Researcher: The surface this binder covers is made up of a helix, the loop after it and an adjoining strand. It belongs to EthD, a bacterial ethyl tert-butyl ether degradation protein, and the binder is a helical minibinder of 77 residues.

The target sequence is: MVKLVAIYRKPENTDTFDEHYFNVHTPLAEKMPGLRKLEVNKVYGAPMGESNLHLLAEMYFDNKEDLNAAMTSPEGKAAARDLMGFAGKIVSMHFAEVL

The starting binder is: SLLNDAYDALEELKYSIEGGNARAARGYLQSAIDLIKAIEGSPETLRGFSKDEARQFEEAKELRDEFAEELAKLEAQ

Modeller: All the structures and binding effects here are computed, and would need confirming by experiment. Binder helices 1 and 4 lie against the target's helix at R81, M84 and G85, its loop at G88 and K89, and its strand at V91. Each candidate is compared with the current lead, the best design so far.

Researcher: Binder E66, in helix 4, rests against target K89. Is the E66Y candidate predicted to be a stronger or weaker binder than the start?

Modeller: Much stronger, and it becomes the current lead. Y66 still lies against K89, while binder Y7 loses contact with target G85. The ring probably offers a broader surface for the lysine's hydrocarbon stem, and may also attract its positive charge.

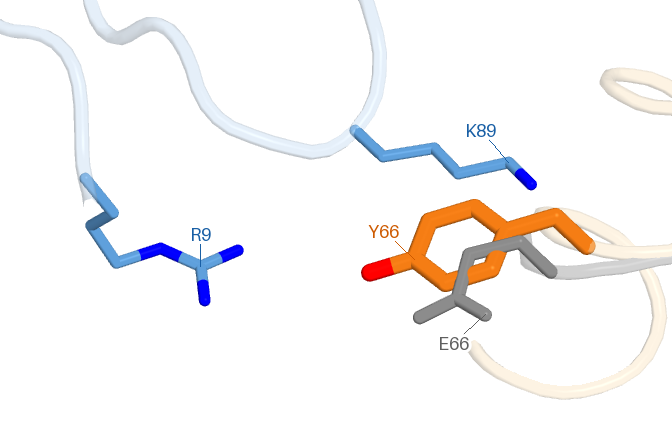
E66Y beside target R9 and K89, with the old side chain gray, the new one orange and target residues blue. Here and below, any dashes link polar atoms that lie close in one sampled model; the text counts only contacts that most of the models share.

Researcher: Binder K14, in helix 1, touches target M84 and V91 and hydrogen-bonds to the backbone of G88 and V91. Does K14G help or hurt predicted binding?

Modeller: It hurts badly, so K14 stays. The candidate has no reliable placement on the target, so its contacts can't be read. Glycine removes the whole side chain and tends to loosen helices, and either could matter.

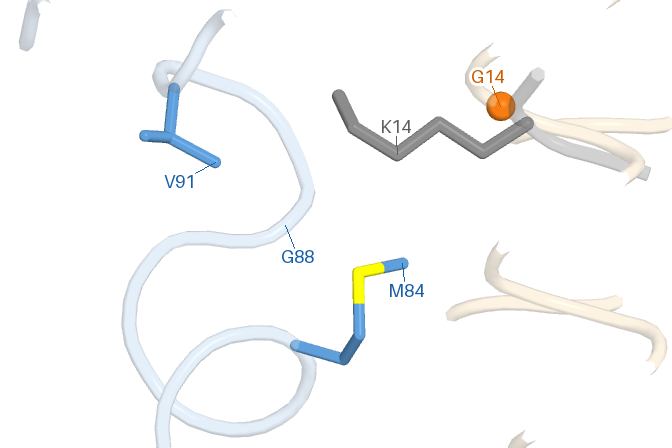
K14G with target M84, G88 and V91.

Researcher: Binder E18, further along helix 1, only grazes target V91. Is E18Q harmful or helpful to the modelled complex?

Modeller: Helpful, and it joins E66Y in the current lead. Q18 sits against target S92 and hydrogen-bonds to the backbone of M93. Unlike a charged glutamate, an amide can donate a hydrogen bond, which may be why it suits this strand.

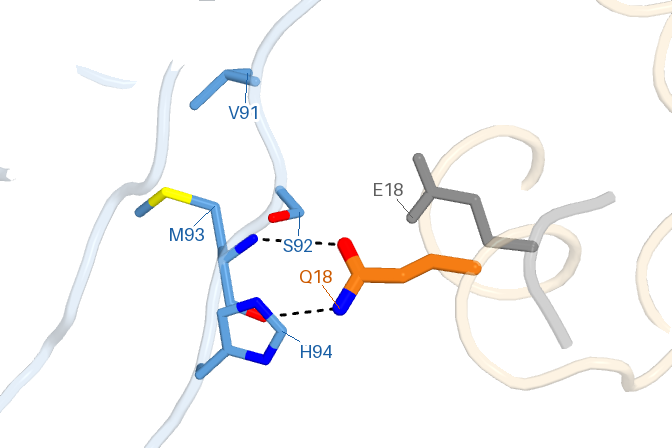
E18Q alongside target V91, S92, M93 and H94.

Researcher: Q18V replaces that glutamine, with its contacts to S92 and M93. Is this version expected to be a better binder than the current lead?

Modeller: No, a far poorer one. V18 makes no lasting contact with the target. Binder L3 picks up target R81, but binder K14, Y15 and F67 lose their packing against V91, M93 and M84 respectively. Valine is probably too short to reach the strand, and its side chain cannot hydrogen-bond.

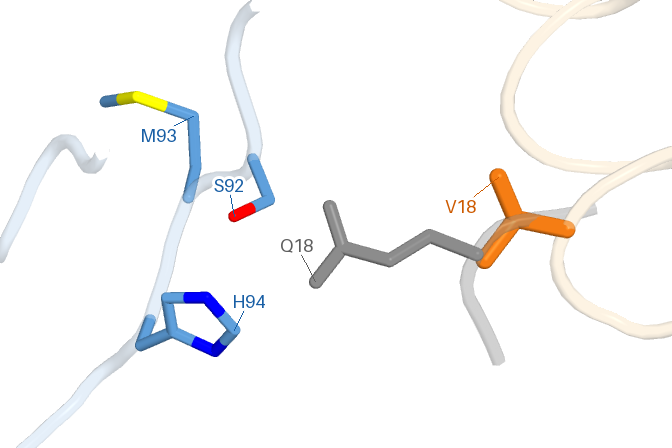
Q18V with target S92, M93 and H94.

Researcher: K14E reverses the charge of the binder lysine that meets target M84, G88 and V91. Is predicted binding stronger or weaker?

Modeller: Far weaker, and the binder's position is too uncertain to assign contacts. A plausible reading is that glutamate offers less nonpolar surface to M84 and V91 while bringing negative charge near backbone carbonyl oxygens.

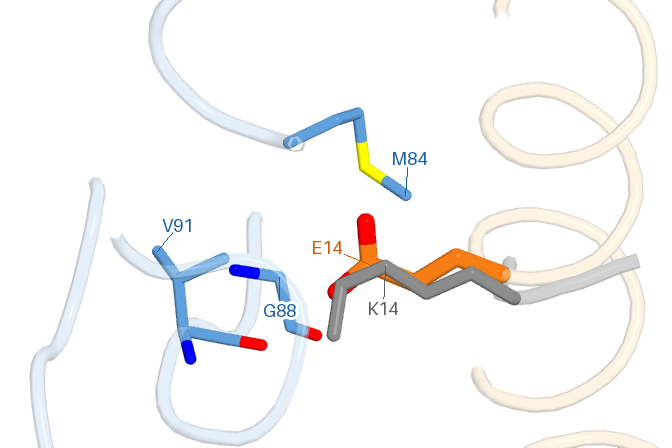
K14E near target M84, G88 and V91.

Researcher: In the current lead, E59 of helix 4 just brushes target G85. Does E59P help or hurt?

Modeller: Neither, by prediction, so E59 stays. P59 is just as marginal a contact. Elsewhere, gains such as binder L63 against target G88 come with losses such as binder Q18 against S92. Proline often disrupts helices, but this peripheral position seems to tolerate it.

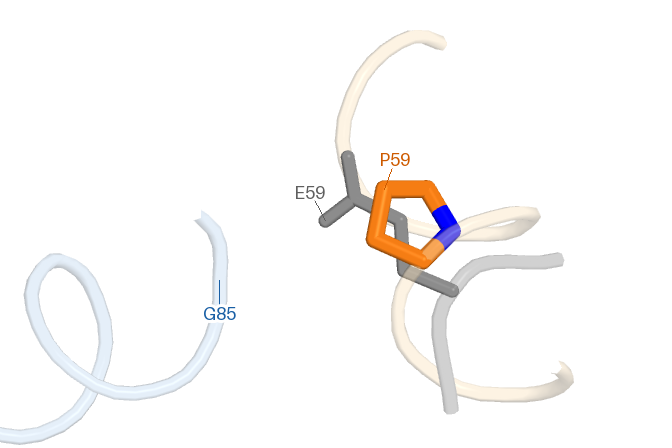
E59P next to target G85.

Researcher: Q18I puts isoleucine where the binder's glutamine meets target S92 and the M93 backbone. Is that harmful or helpful to the computed complex?

Modeller: Very harmful, so Q18 is kept. I18 finds no stable contact, and packing is again lost between binder K14 and target V91 and between binder Y15 and target M93. With valine, this suggests that branched nonpolar side chains cannot replace glutamine's reach and hydrogen bond.

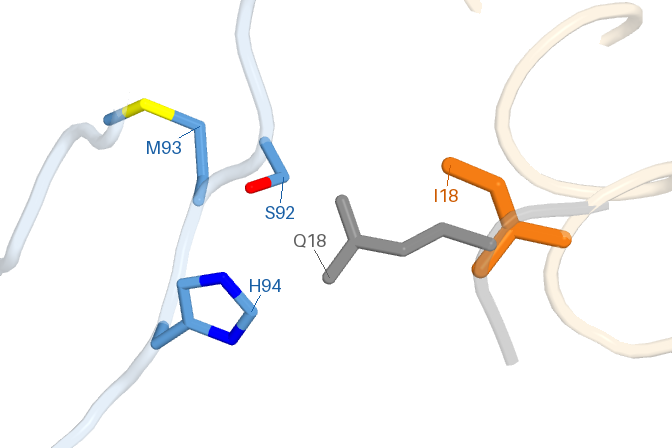
Q18I with target S92, M93 and H94.

Researcher: Binder L3, near the start of helix 1, hardly reaches target R81. Is the L3Q version a better binder?

Modeller: No, they're predicted to be on par, and the current lead stands. Q3 has no persistent target contact, and binder N4 goes from hydrogen-bonding with R81 to simply resting against it. Position 3 seems to contribute little.

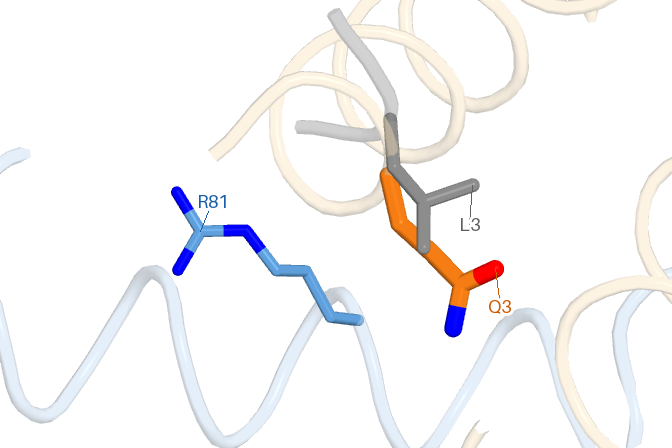
L3Q near target R81.

Researcher: Binder Y15, in helix 1, lies against target M93. Is the Y15L candidate stronger or weaker in the predictions?

Modeller: Neither, it's about level with the current lead, which keeps Y15. Leucine also contacts M93, and nothing else shifts. In this setting, either side chain apparently gives the methionine enough nonpolar surface.

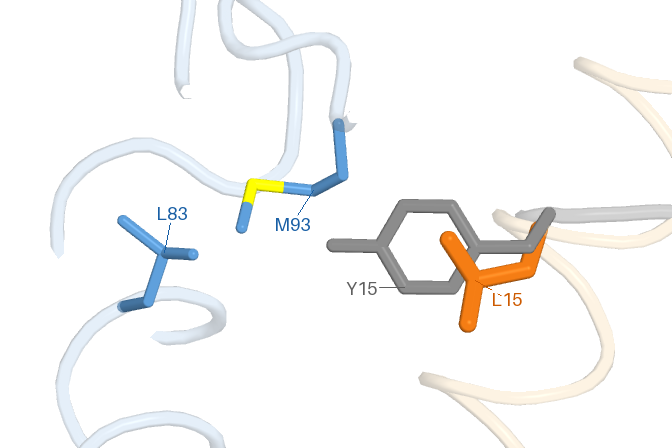
Y15L with target L83 and M93.

Researcher: Binder Y7, also in helix 1, leans on target R81 and M84. Does Y7E help or hurt?

Modeller: It hurts predicted binding greatly. E7 scarcely reaches either residue, and binder N4 trades its hydrogen bond to R81 for packing. A new salt bridge from binder E62 to target K89 doesn't make up the loss. Although glutamate might seem a natural partner for arginine, it probably lacks the size to cover this part of the target helix.

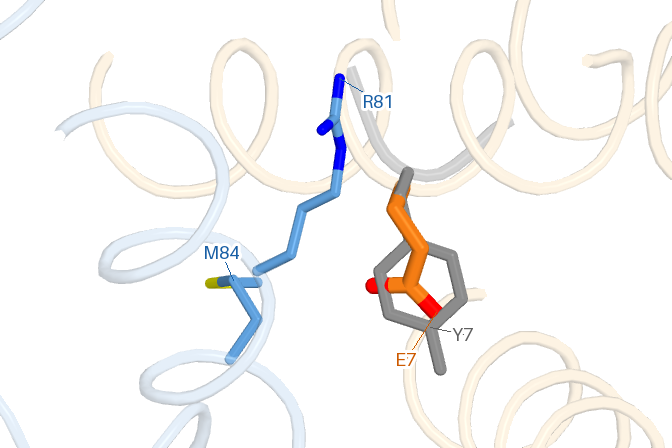
Y7E beside target R81 and M84.

Researcher: Binder N4, in helix 1, hydrogen-bonds to target R81 in the current lead. Is N4L harmful or helpful to the complex?

Modeller: Neither, it's computed as roughly neutral and isn't adopted. L4 lies against R81 without the hydrogen bond, and binder Y7 loses its own contact with R81. That bond therefore looks dispensable.

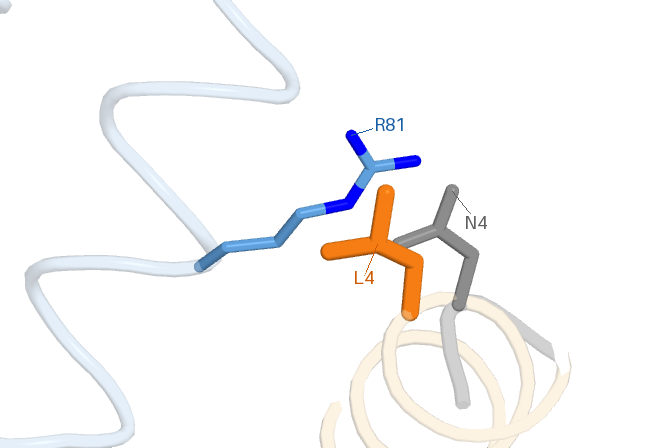
N4L with target R81.

Researcher: Binder L63, in helix 4, touches target M84. Is the L63P version expected to bind better than the current lead?

Modeller: No, about equally, so L63 stays. P63 still touches M84. Among other shifts, binder L10 gains contact with M84 and Y7 with G85, while binder K14 and Y15 lose packing on the target strand. These may offset each other, though the contacts don't really explain why a helical proline costs so little.

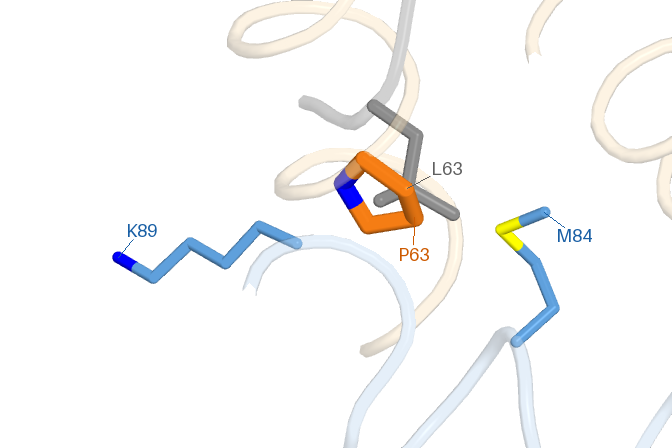
L63P near target M84 and K89.

Researcher: Binder E11, in helix 1, sits against target A80 and M84. Is the E11F candidate a stronger or weaker binder?

Modeller: Much stronger by prediction, making the current lead E11F/E18Q/E66Y. F11 keeps A80 and M84 and extends to target M71 and M93. An aromatic ring probably suits this methionine-rich patch far better than a carboxylate, which is costly to remove from water. Other contacts adjust too: binder Y7 gains target G85 and L63 gains G88, while Q18 loses S92 and N4 swaps its R81 hydrogen bond for packing.

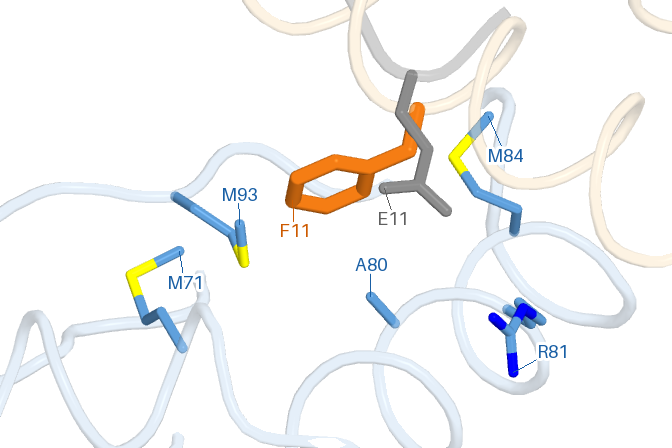
E11F among target M71, A80, R81, M84 and M93.

Researcher: With F11 present, binder Y15 only skims target F95. Does Y15L help or hurt in this background?

Modeller: It helps predicted binding and is carried forward. L15 contacts target M93 and binder Q18 regains S92, although F11 gives up M93 and Y7 gives up G85. The same mutation is neutral alongside E11, so F11 seems to change the local fit in favor of the smaller leucine. A neutral mutation can be worth revisiting once a neighbor changes.

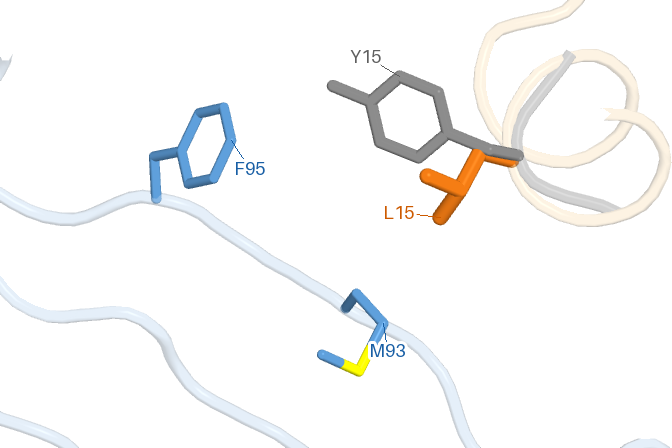
Y15L with target M93 and F95.

Researcher: Binder K14 still lies against target M84 and V91 and bonds to the G88 and V91 backbone. Is K14M harmful or helpful to the modelled complex?

Modeller: Neither, it's roughly neutral, and the lysine stays. M14 keeps the packing on M84 and V91 without those hydrogen bonds, and binder Q18 adds packing on target M93. Set beside glycine and glutamate, though those come in earlier backgrounds, this suggests that a long side chain with nonpolar surface matters more than the positive charge.

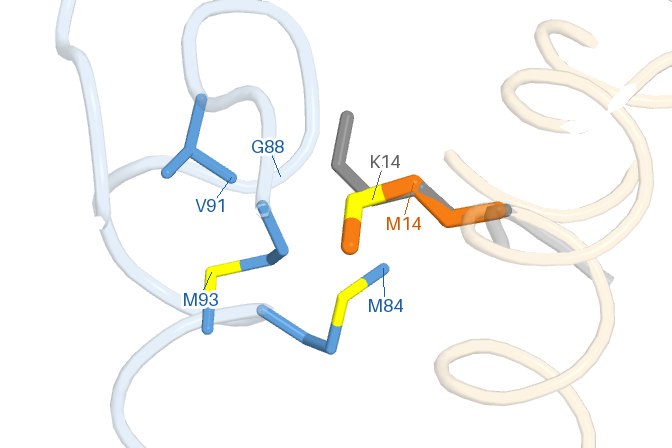
K14M beside target M84, G88, V91 and M93.

Researcher: Y7R replaces the binder tyrosine that covers target R81 and M84. Is that version a better binder?

Modeller: No, predicted binding is comparable, so Y7 remains. R7 keeps contact with R81 but not M84. Binder K14 gains packing on target G88, and binder E62 forms a salt bridge with K89. That bridge also appears with Y7E, so arginine more likely fares better than glutamate because it can still lie along R81, despite their like charges.

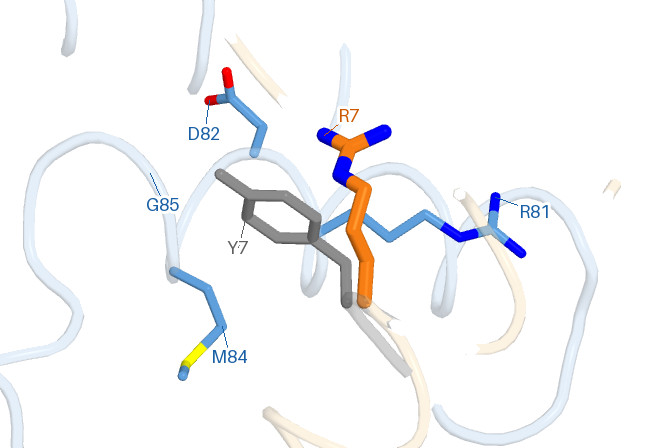
Y7R with target R81, D82, M84 and G85.

Researcher: Binder N4 now rests against target R81 with no hydrogen bond. Is the N4D candidate expected to be stronger or weaker?

Modeller: Neither, it's about on par and isn't kept. D4 also rests against R81, and no salt bridge appears, which may be why the added negative charge brings no clear gain.

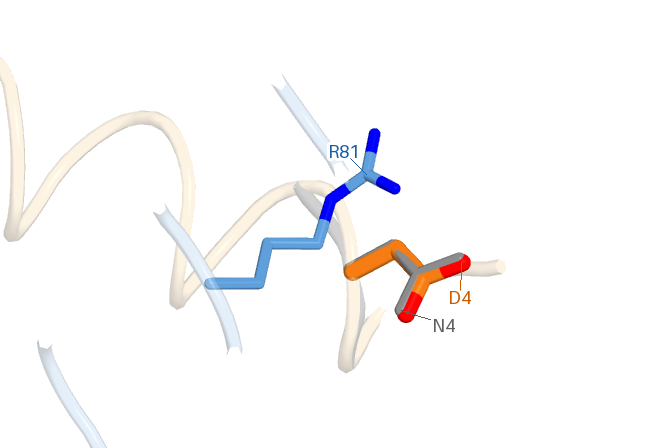
N4D next to target R81.

Researcher: Which design comes out best overall?

Modeller: The one carrying E11F/Y15L/E18Q/E66Y, which is predicted to bind far better than the start. Its interface is modelled with confidence and also includes a salt bridge from binder D8 to target R81.

Its sequence is: SLLNDAYDALFELKLSIQGGNARAARGYLQSAIDLIKAIEGSPETLRGFSKDEARQFEEAKELRDYFAEELAKLEAQ

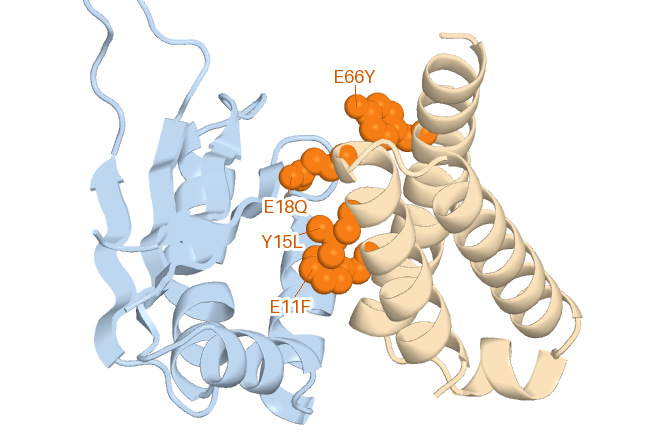
The whole final complex, with the target pale blue, the binder pale orange and the side chains that differ from the start as orange spheres.

Researcher: So what does this target want from a binder?

Modeller: The predictions favor nonpolar cover for its methionines. On binder helix 1, that means phenylalanine at 11 against target M71, A80 and M84 and, with it in place, leucine at 15 against M93. Position 14 favors a long side chain, lysine or methionine, across M84 and V91. Position 7 favors a large one, tyrosine or arginine, along R81. At 18 the preference is polar, with glutamine hydrogen-bonding to the M93 backbone. On helix 4, tyrosine at 66 is favored against target K89, while L63 and F67 flank M84.

The predictions argue against glycine or glutamate at binder position 14, glutamate at 7, and valine or isoleucine at 18. Positions 3, 4, 59 and 63 tolerate the mutations tried without benefiting. Near target R81 and K89, side-chain fit appears to be a better guide than opposite charge alone.